The target was a NUDIX domain-containing protein from an Anaerolineales bacterium.

Target sequence: MLPFFITNLEENMPTLGVEVVVVKEARILLTLREDIPMWCLPGGGVEAGESVAQAALREVYEETGVQVKLTRLVGVYSRPNWDRGGDHDIVFTAVPISGAPRPLDGEALDVQYFAPDALPPHFFWWQRQRIVDALERHTAVSTLQDAPWPFGAMTADEVRSANRNGTANFKLNDIMVQFIQSGITHCEVGDEL

Starting binder sequence: MKKYTSDQASFVLAFLVRQYKHAKKNGDEETEEEAREEIKELLDDYDIEEFPEAYRKLVKEFL

All structures and binding outcomes described here were computed predictions, not measurements.

## Position 7

When introduced into the starting binder, the initial reference, aspartate 7 to asparagine impaired predicted binding. Asp7, in the first helix, had a backbone hydrogen bond with target His122, and the variant had no reliable docked position. Asparagine has the same backbone, so that bond did not explain the result.

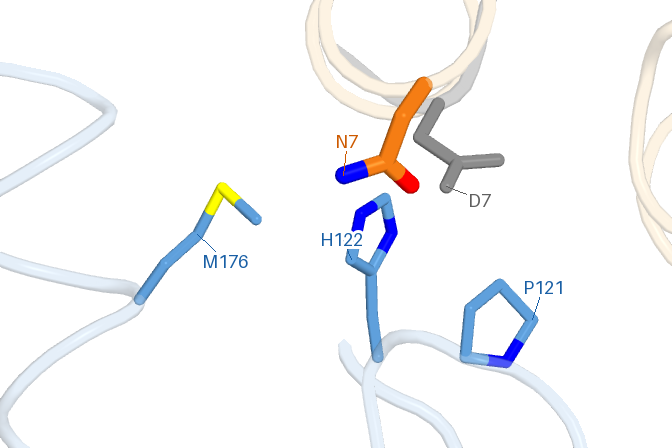
Aspartate 7 to asparagine, overlaid on the reference pose near His122, with the old side chain gray, the new one orange and target residues blue. Each close-up shows one of several predicted models, with close polar atoms joined by dashes; only those that persist from model to model count as bonds in the text.

## Position 18

Arginine 18 to glutamate was computed to be negative for binding. In the first helix, Arg18 had lain against target Glu34, Asn163 and Arg164 and hydrogen-bonded to the backbones of Asp35 and Asn163. The variant could not be placed confidently. Glutamate cannot donate those bonds, and its charge probably clashed with Glu34 and Asp35.

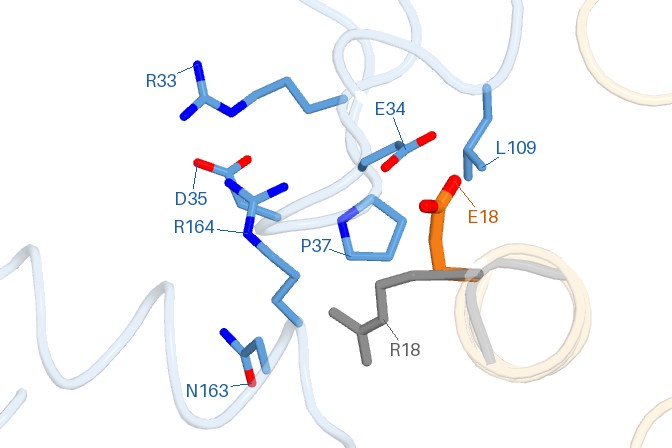
Arginine 18 to glutamate, overlaid on the reference pose near target Glu34, Asp35 and Arg164.

## Positions 8 and 14

The binder was altered by glutamine 8 to methionine and alanine 14 to glutamate, and its predicted grip loosened. Gln8 had only grazed target Asn173, whereas Ala14 had rested on Pro37. No dependable pose emerged. A charge against the nonpolar proline ring was a plausible cause, although neither substitution was tested alone.

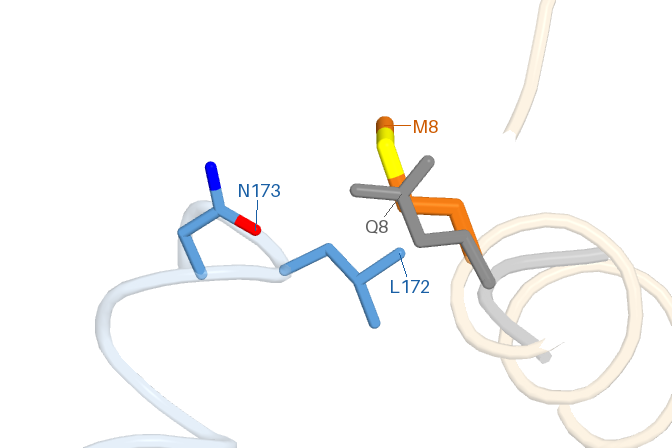
Glutamine 8 to methionine, overlaid on the reference pose near target Leu172 and Asn173.

## Positions 17 and 58

Valine 17 to leucine with leucine 58 to asparagine impaired predicted binding. Val17 and the third helix's Leu58 had both brushed target Leu109, and Leu58 also Leu32. The variant's placement was uncertain. Polar asparagine may have suited these leucines poorly, or the larger residue at 17 may have crowded them.

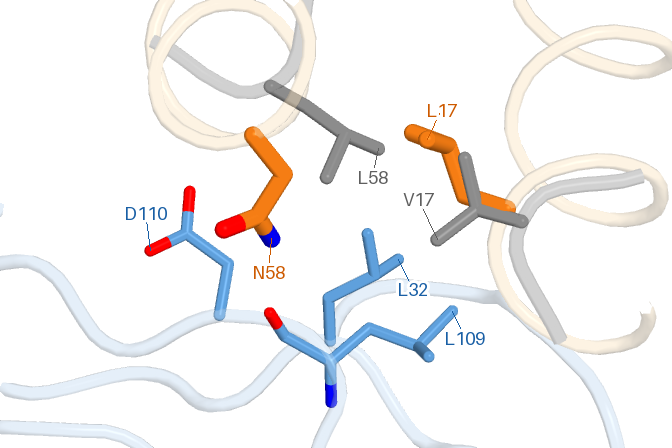
Valine 17 to leucine and leucine 58 to asparagine, overlaid on the reference pose near target Leu32 and Leu109.

## Positions 8 and 15

Against the reference, glutamine 8 to isoleucine with phenylalanine 15 to isoleucine came out negative for computed binding. Gln8 had been marginal to the interface, while Phe15 had leaned on target Pro37 and Asn163. With no trustworthy pose, the cause remained unclear.

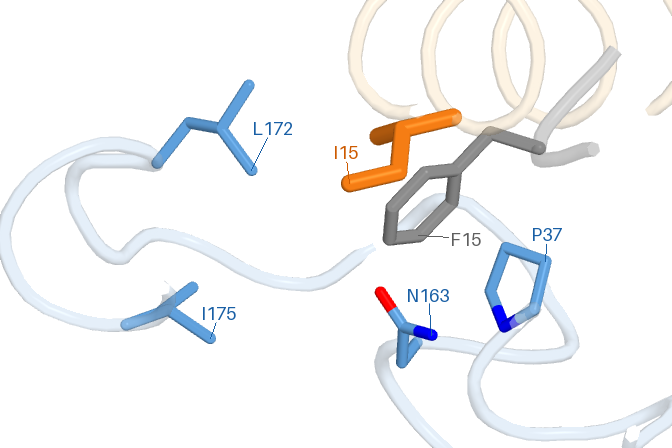
Phenylalanine 15 to isoleucine, with target Pro37 and Asn163.

## Positions 11 and 57

Phenylalanine 11 to tryptophan and lysine 57 to asparagine tightened the predicted grip. Phe11 had packed against target His122. The larger Trp11, whose ring can donate a hydrogen bond, also bonded to that histidine and reached Asn173 and Val177. In the third helix, Asn57 gave up lysine's salt bridge to target Asp110, while elsewhere binder Tyr4 and Val12 gained contact with target Phe170. Tryptophan's broader surface was a likely contributor, but its effect was not isolated. Both substitutions entered the reference.

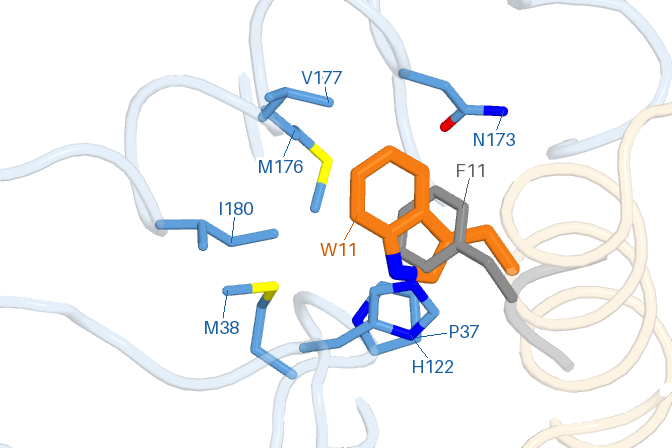
Phenylalanine 11 to tryptophan, with target His122, Asn173 and Val177.

## Positions 14 and 18

Introducing alanine 14 to valine and arginine 18 to tyrosine weakened predicted binding. Ala14 had sat lightly against target Pro37 and Leu109, and Arg18 now hydrogen-bonded to the Glu34 backbone. The variant found no convincing pose. Either valine's branch or tyrosine's rigid ring may have fitted poorly against this target loop.

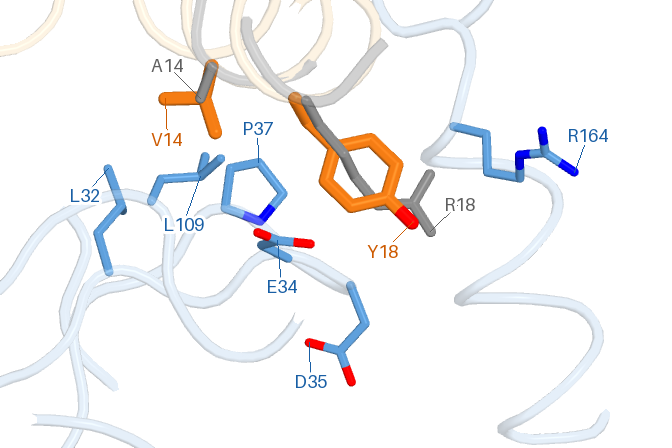
Alanine 14 to valine and arginine 18 to tyrosine, overlaid on the reference pose near target Glu34, Pro37 and Leu109.

## Position 54

Alanine 54 to asparagine was strongly negative for computed binding. Ala54, in the third helix, had nestled against target Trp39, Phe114 and Pro120, with a backbone hydrogen bond to Gln112. The variant could not be docked with confidence, suggesting that this nonpolar recess had little room for a larger, polar group.

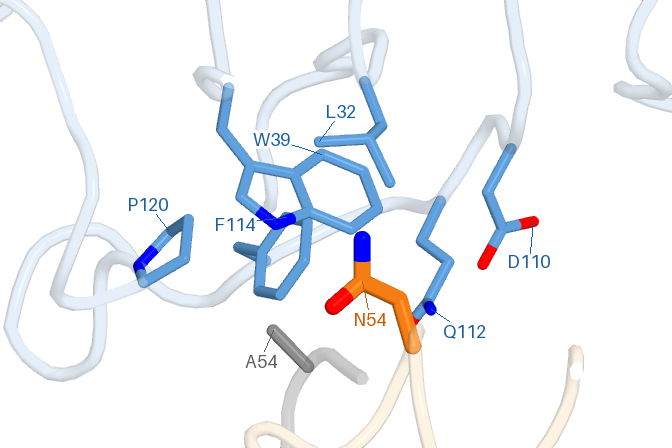
Alanine 54 to asparagine, overlaid on the reference pose near target Trp39, Phe114 and Pro120.

## Position 18

With arginine 18 changed to isoleucine, the predicted grip became far tighter. Arg18 had bonded to the target's Glu34 backbone but held its positive charge close to Arg164. Ile18 instead lay along the loop from Glu34 to Pro37 and against Arg164. Nearby, binder Val17 settled onto target Leu109 and binder His22 onto Arg164, although Trp11 lost its bond to His122. Close nonpolar packing without charge repulsion apparently outweighed the lost hydrogen bonds. This variant became the reference.

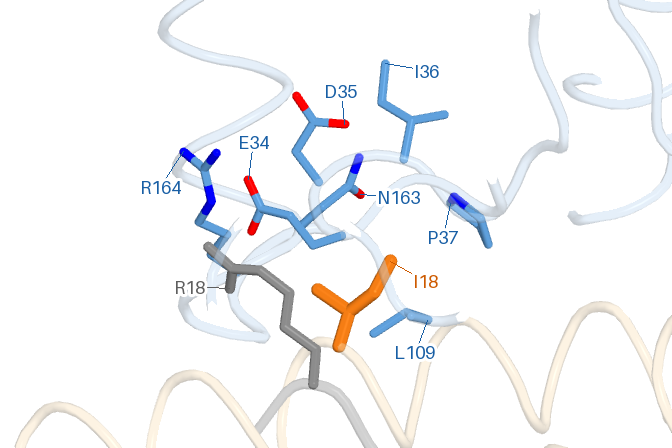
Arginine 18 to isoleucine, with target Glu34 to Pro37 and Arg164.

## Position 57

Asparagine 57 to arginine impaired predicted binding. In the current reference, Asn57 hydrogen-bonded to target Asp110. Arg57 formed a salt bridge there, bonded to the Val111 backbone and touched Gln112. However, the binder lost hydrogen bonds from Ala54 to Gln112, Tyr55 to Trp39 and Asp7 to His122. The long side chain seemed to gain its contacts at the expense of the wider fit.

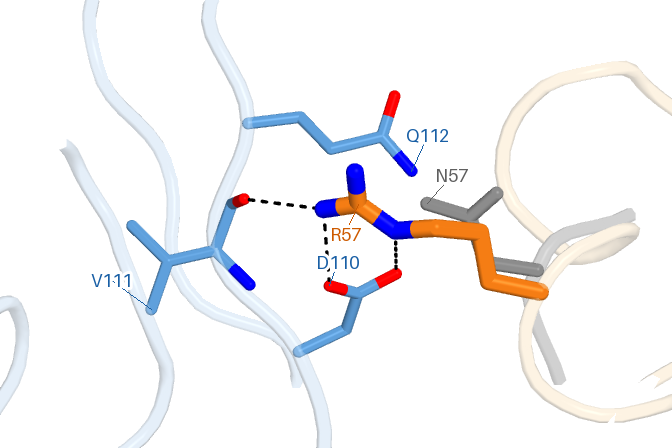
Asparagine 57 to arginine, with target Asp110, Val111 and Gln112.

## Positions 57 and 58

Asparagine 57 to glutamine with leucine 58 to isoleucine was computed to be strongly negative for binding. Gln57 lost the hydrogen bond to target Asp110, while Ile58 packed more closely on Leu32 and Leu109 than leucine had. In the first helix, Trp11 left target Pro37 and Val17 left Leu109. Either substitution could have shifted the binder.

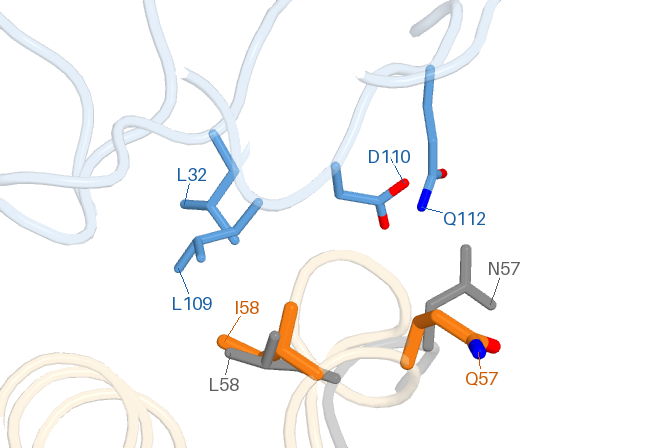
Asparagine 57 to glutamine and leucine 58 to isoleucine, with target Leu32, Leu109 and Asp110.

## Position 18

The binder was altered by isoleucine 18 to glutamine, and its predicted hold loosened greatly. Gln18 replaced isoleucine's packing with hydrogen bonds to target Asn163 and the backbones of Glu34 and Asp35, and binder Val17 slipped off Leu109. Since glutamine is also uncharged, isoleucine's advantage probably involved its shape and nonpolar surface, beyond the removal of arginine's charge.

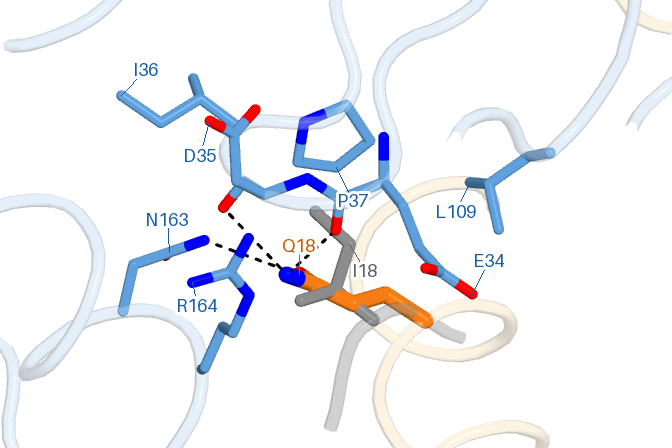
Isoleucine 18 to glutamine, with target Glu34, Asp35 and Asn163.

## Positions 4 and 55

Tyrosine 4 to isoleucine with tyrosine 55 to methionine severely impaired predicted binding. Tyr4 had no lasting target contact, but Tyr55 had packed among target Leu32, Trp39, Pro121 and His122, hydrogen-bonding to Trp39 and His122. No reliable pose remained. Methionine lacks both ring and hydroxyl, making position 55 the likelier cause.

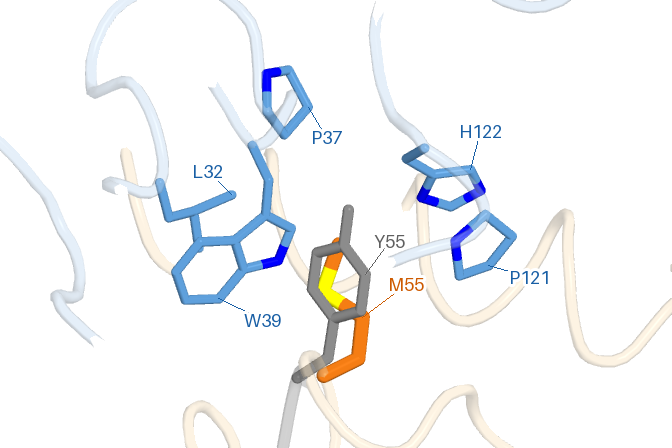
Tyrosine 55 to methionine, with target Leu32, Trp39, Pro121 and His122.

## Positions 15 and 21

Phenylalanine 15 to threonine with lysine 21 to arginine was positive for computed binding. Thr15 only skimmed target Asn163, where phenylalanine had packed. Further along the first helix, Arg21 lay against target Leu109 and hydrogen-bonded to its backbone, whereas lysine had hardly reached it. Binder Leu58 also closed on target Leu32. Arginine's reach may have helped, but the credit could not be divided. Both substitutions joined the reference.

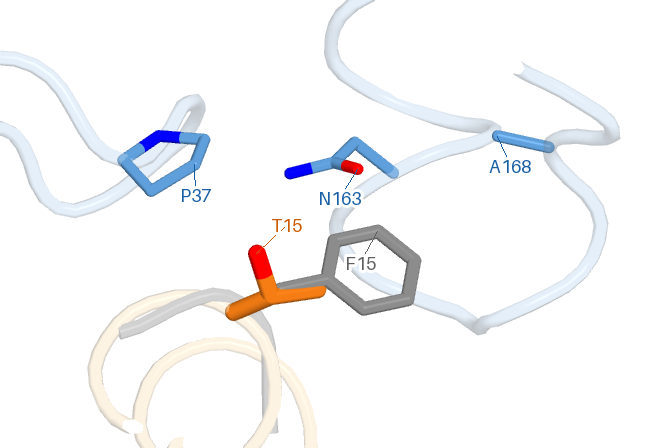
Phenylalanine 15 to threonine, with target Pro37 and Asn163.

## Positions 35 and 37

Changing the binder's alanine 35 to lysine and glutamate 37 to aspartate left the predicted grip about as it was. Both positions lay in the second helix, without sustained target contact before or after, which probably explained the tolerance. The reference stayed unchanged.

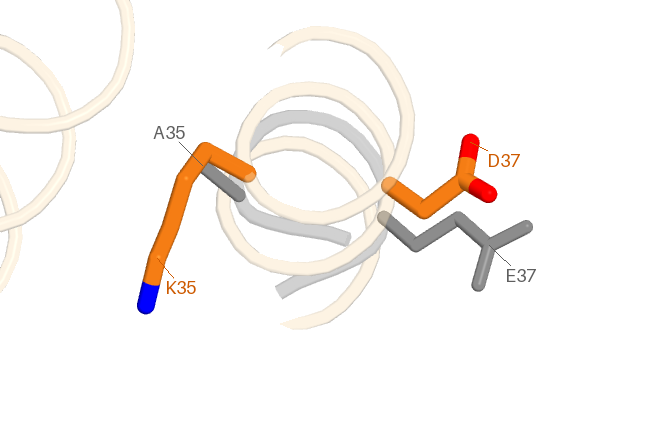
Alanine 35 to lysine and glutamate 37 to aspartate, with no target residue near enough to be drawn.

## Positions 10 and 55

When introduced together, serine 10 to aspartate and tyrosine 55 to phenylalanine impaired predicted binding. Asp10 hydrogen-bonded to target His122, which serine had only brushed. Phe55 still packed against Leu32 and Trp39 but lost tyrosine's hydrogen bonds to Trp39 and His122, and binder Asp7 lost its backbone bond to His122. The missing hydroxyl may have mattered, although Asp10 could also have disturbed the site.

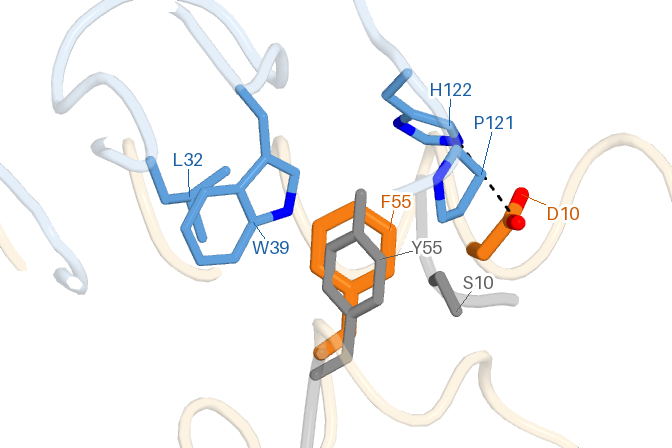
Serine 10 to aspartate and tyrosine 55 to phenylalanine, with target Trp39 and His122.

## Position 57

Asparagine 57 to tyrosine came out strongly negative for computed binding. Asn57 had hydrogen-bonded to target Asp110, and the variant had no credible pose. Together with the arginine and glutamine variants, this suggested that a short polar side chain fitted best here.

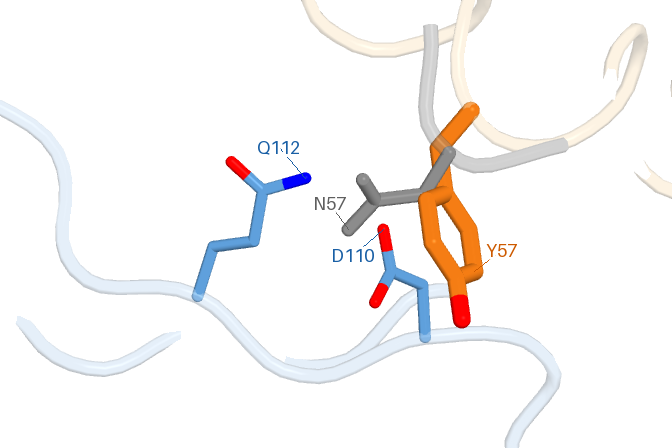
Asparagine 57 to tyrosine, with target Asp110 and Gln112.

## Position 8

Glutamine 8 to glutamate kept the predicted grip essentially the same. Gln8 had rested against target Leu172, which Glu8 only grazed, so that contact appeared to contribute little. The substitution was not carried forward.

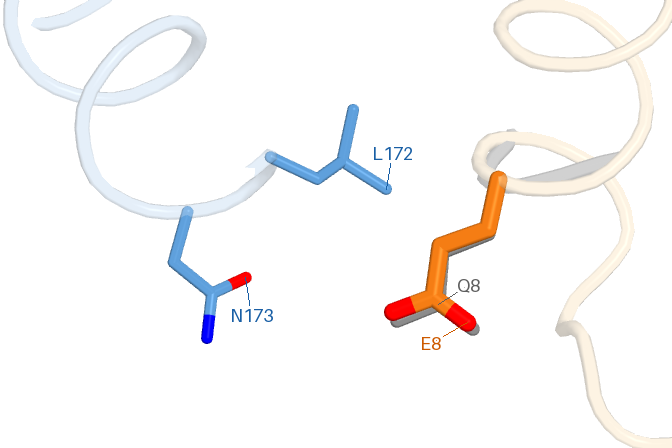
Glutamine 8 to glutamate, with target Leu172 and Asn173.

## What the predictions favored

The best design carried phenylalanine 11 to tryptophan, phenylalanine 15 to threonine, arginine 18 to isoleucine, lysine 21 to arginine and lysine 57 to asparagine. It had a confidently modelled interface and far better predicted binding than the start.

Final binder sequence: MKKYTSDQASWVLATLVIQYRHAKKNGDEETEEEAREEIKELLDDYDIEEFPEAYRNLVKEFL

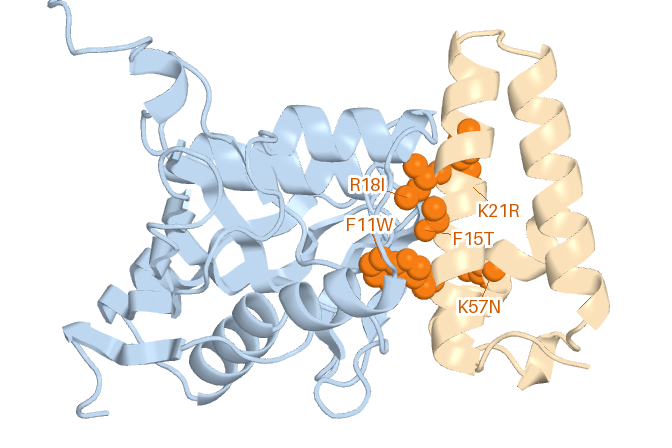
The final complex, with the target pale blue, the binder pale orange and side chains that differ from the start as orange spheres.

The binder's first and third helices carried the interface. In the first, the predictions most clearly favored a branched nonpolar residue at 18, with isoleucine covering the target's Glu34 to Pro37 loop. They also favored, in paired substitutions, Trp11 with Asn57 and Thr15 with Arg21. Trp11 ultimately filled the space among target Pro37, Met38, His122, Leu172, Ile175 and Met176, while Arg21 reached the Leu109 backbone. Asp7 and a small Ala14 were best retained.

In the third helix, the predictions favored tiny Ala54 against target Trp39 and Phe114, and short, polar Asn57 beside Asp110. Paired variants also supported keeping Tyr55, with both ring and hydroxyl, at target Trp39 and His122, and Leu58 against Leu32 and Leu109.

The predictions disfavored charged or polar residues at 18, a larger polar residue at 54, and long or bulky ones at 57. A new hydrogen bond or salt bridge was generally a poor trade when contacts around it were lost.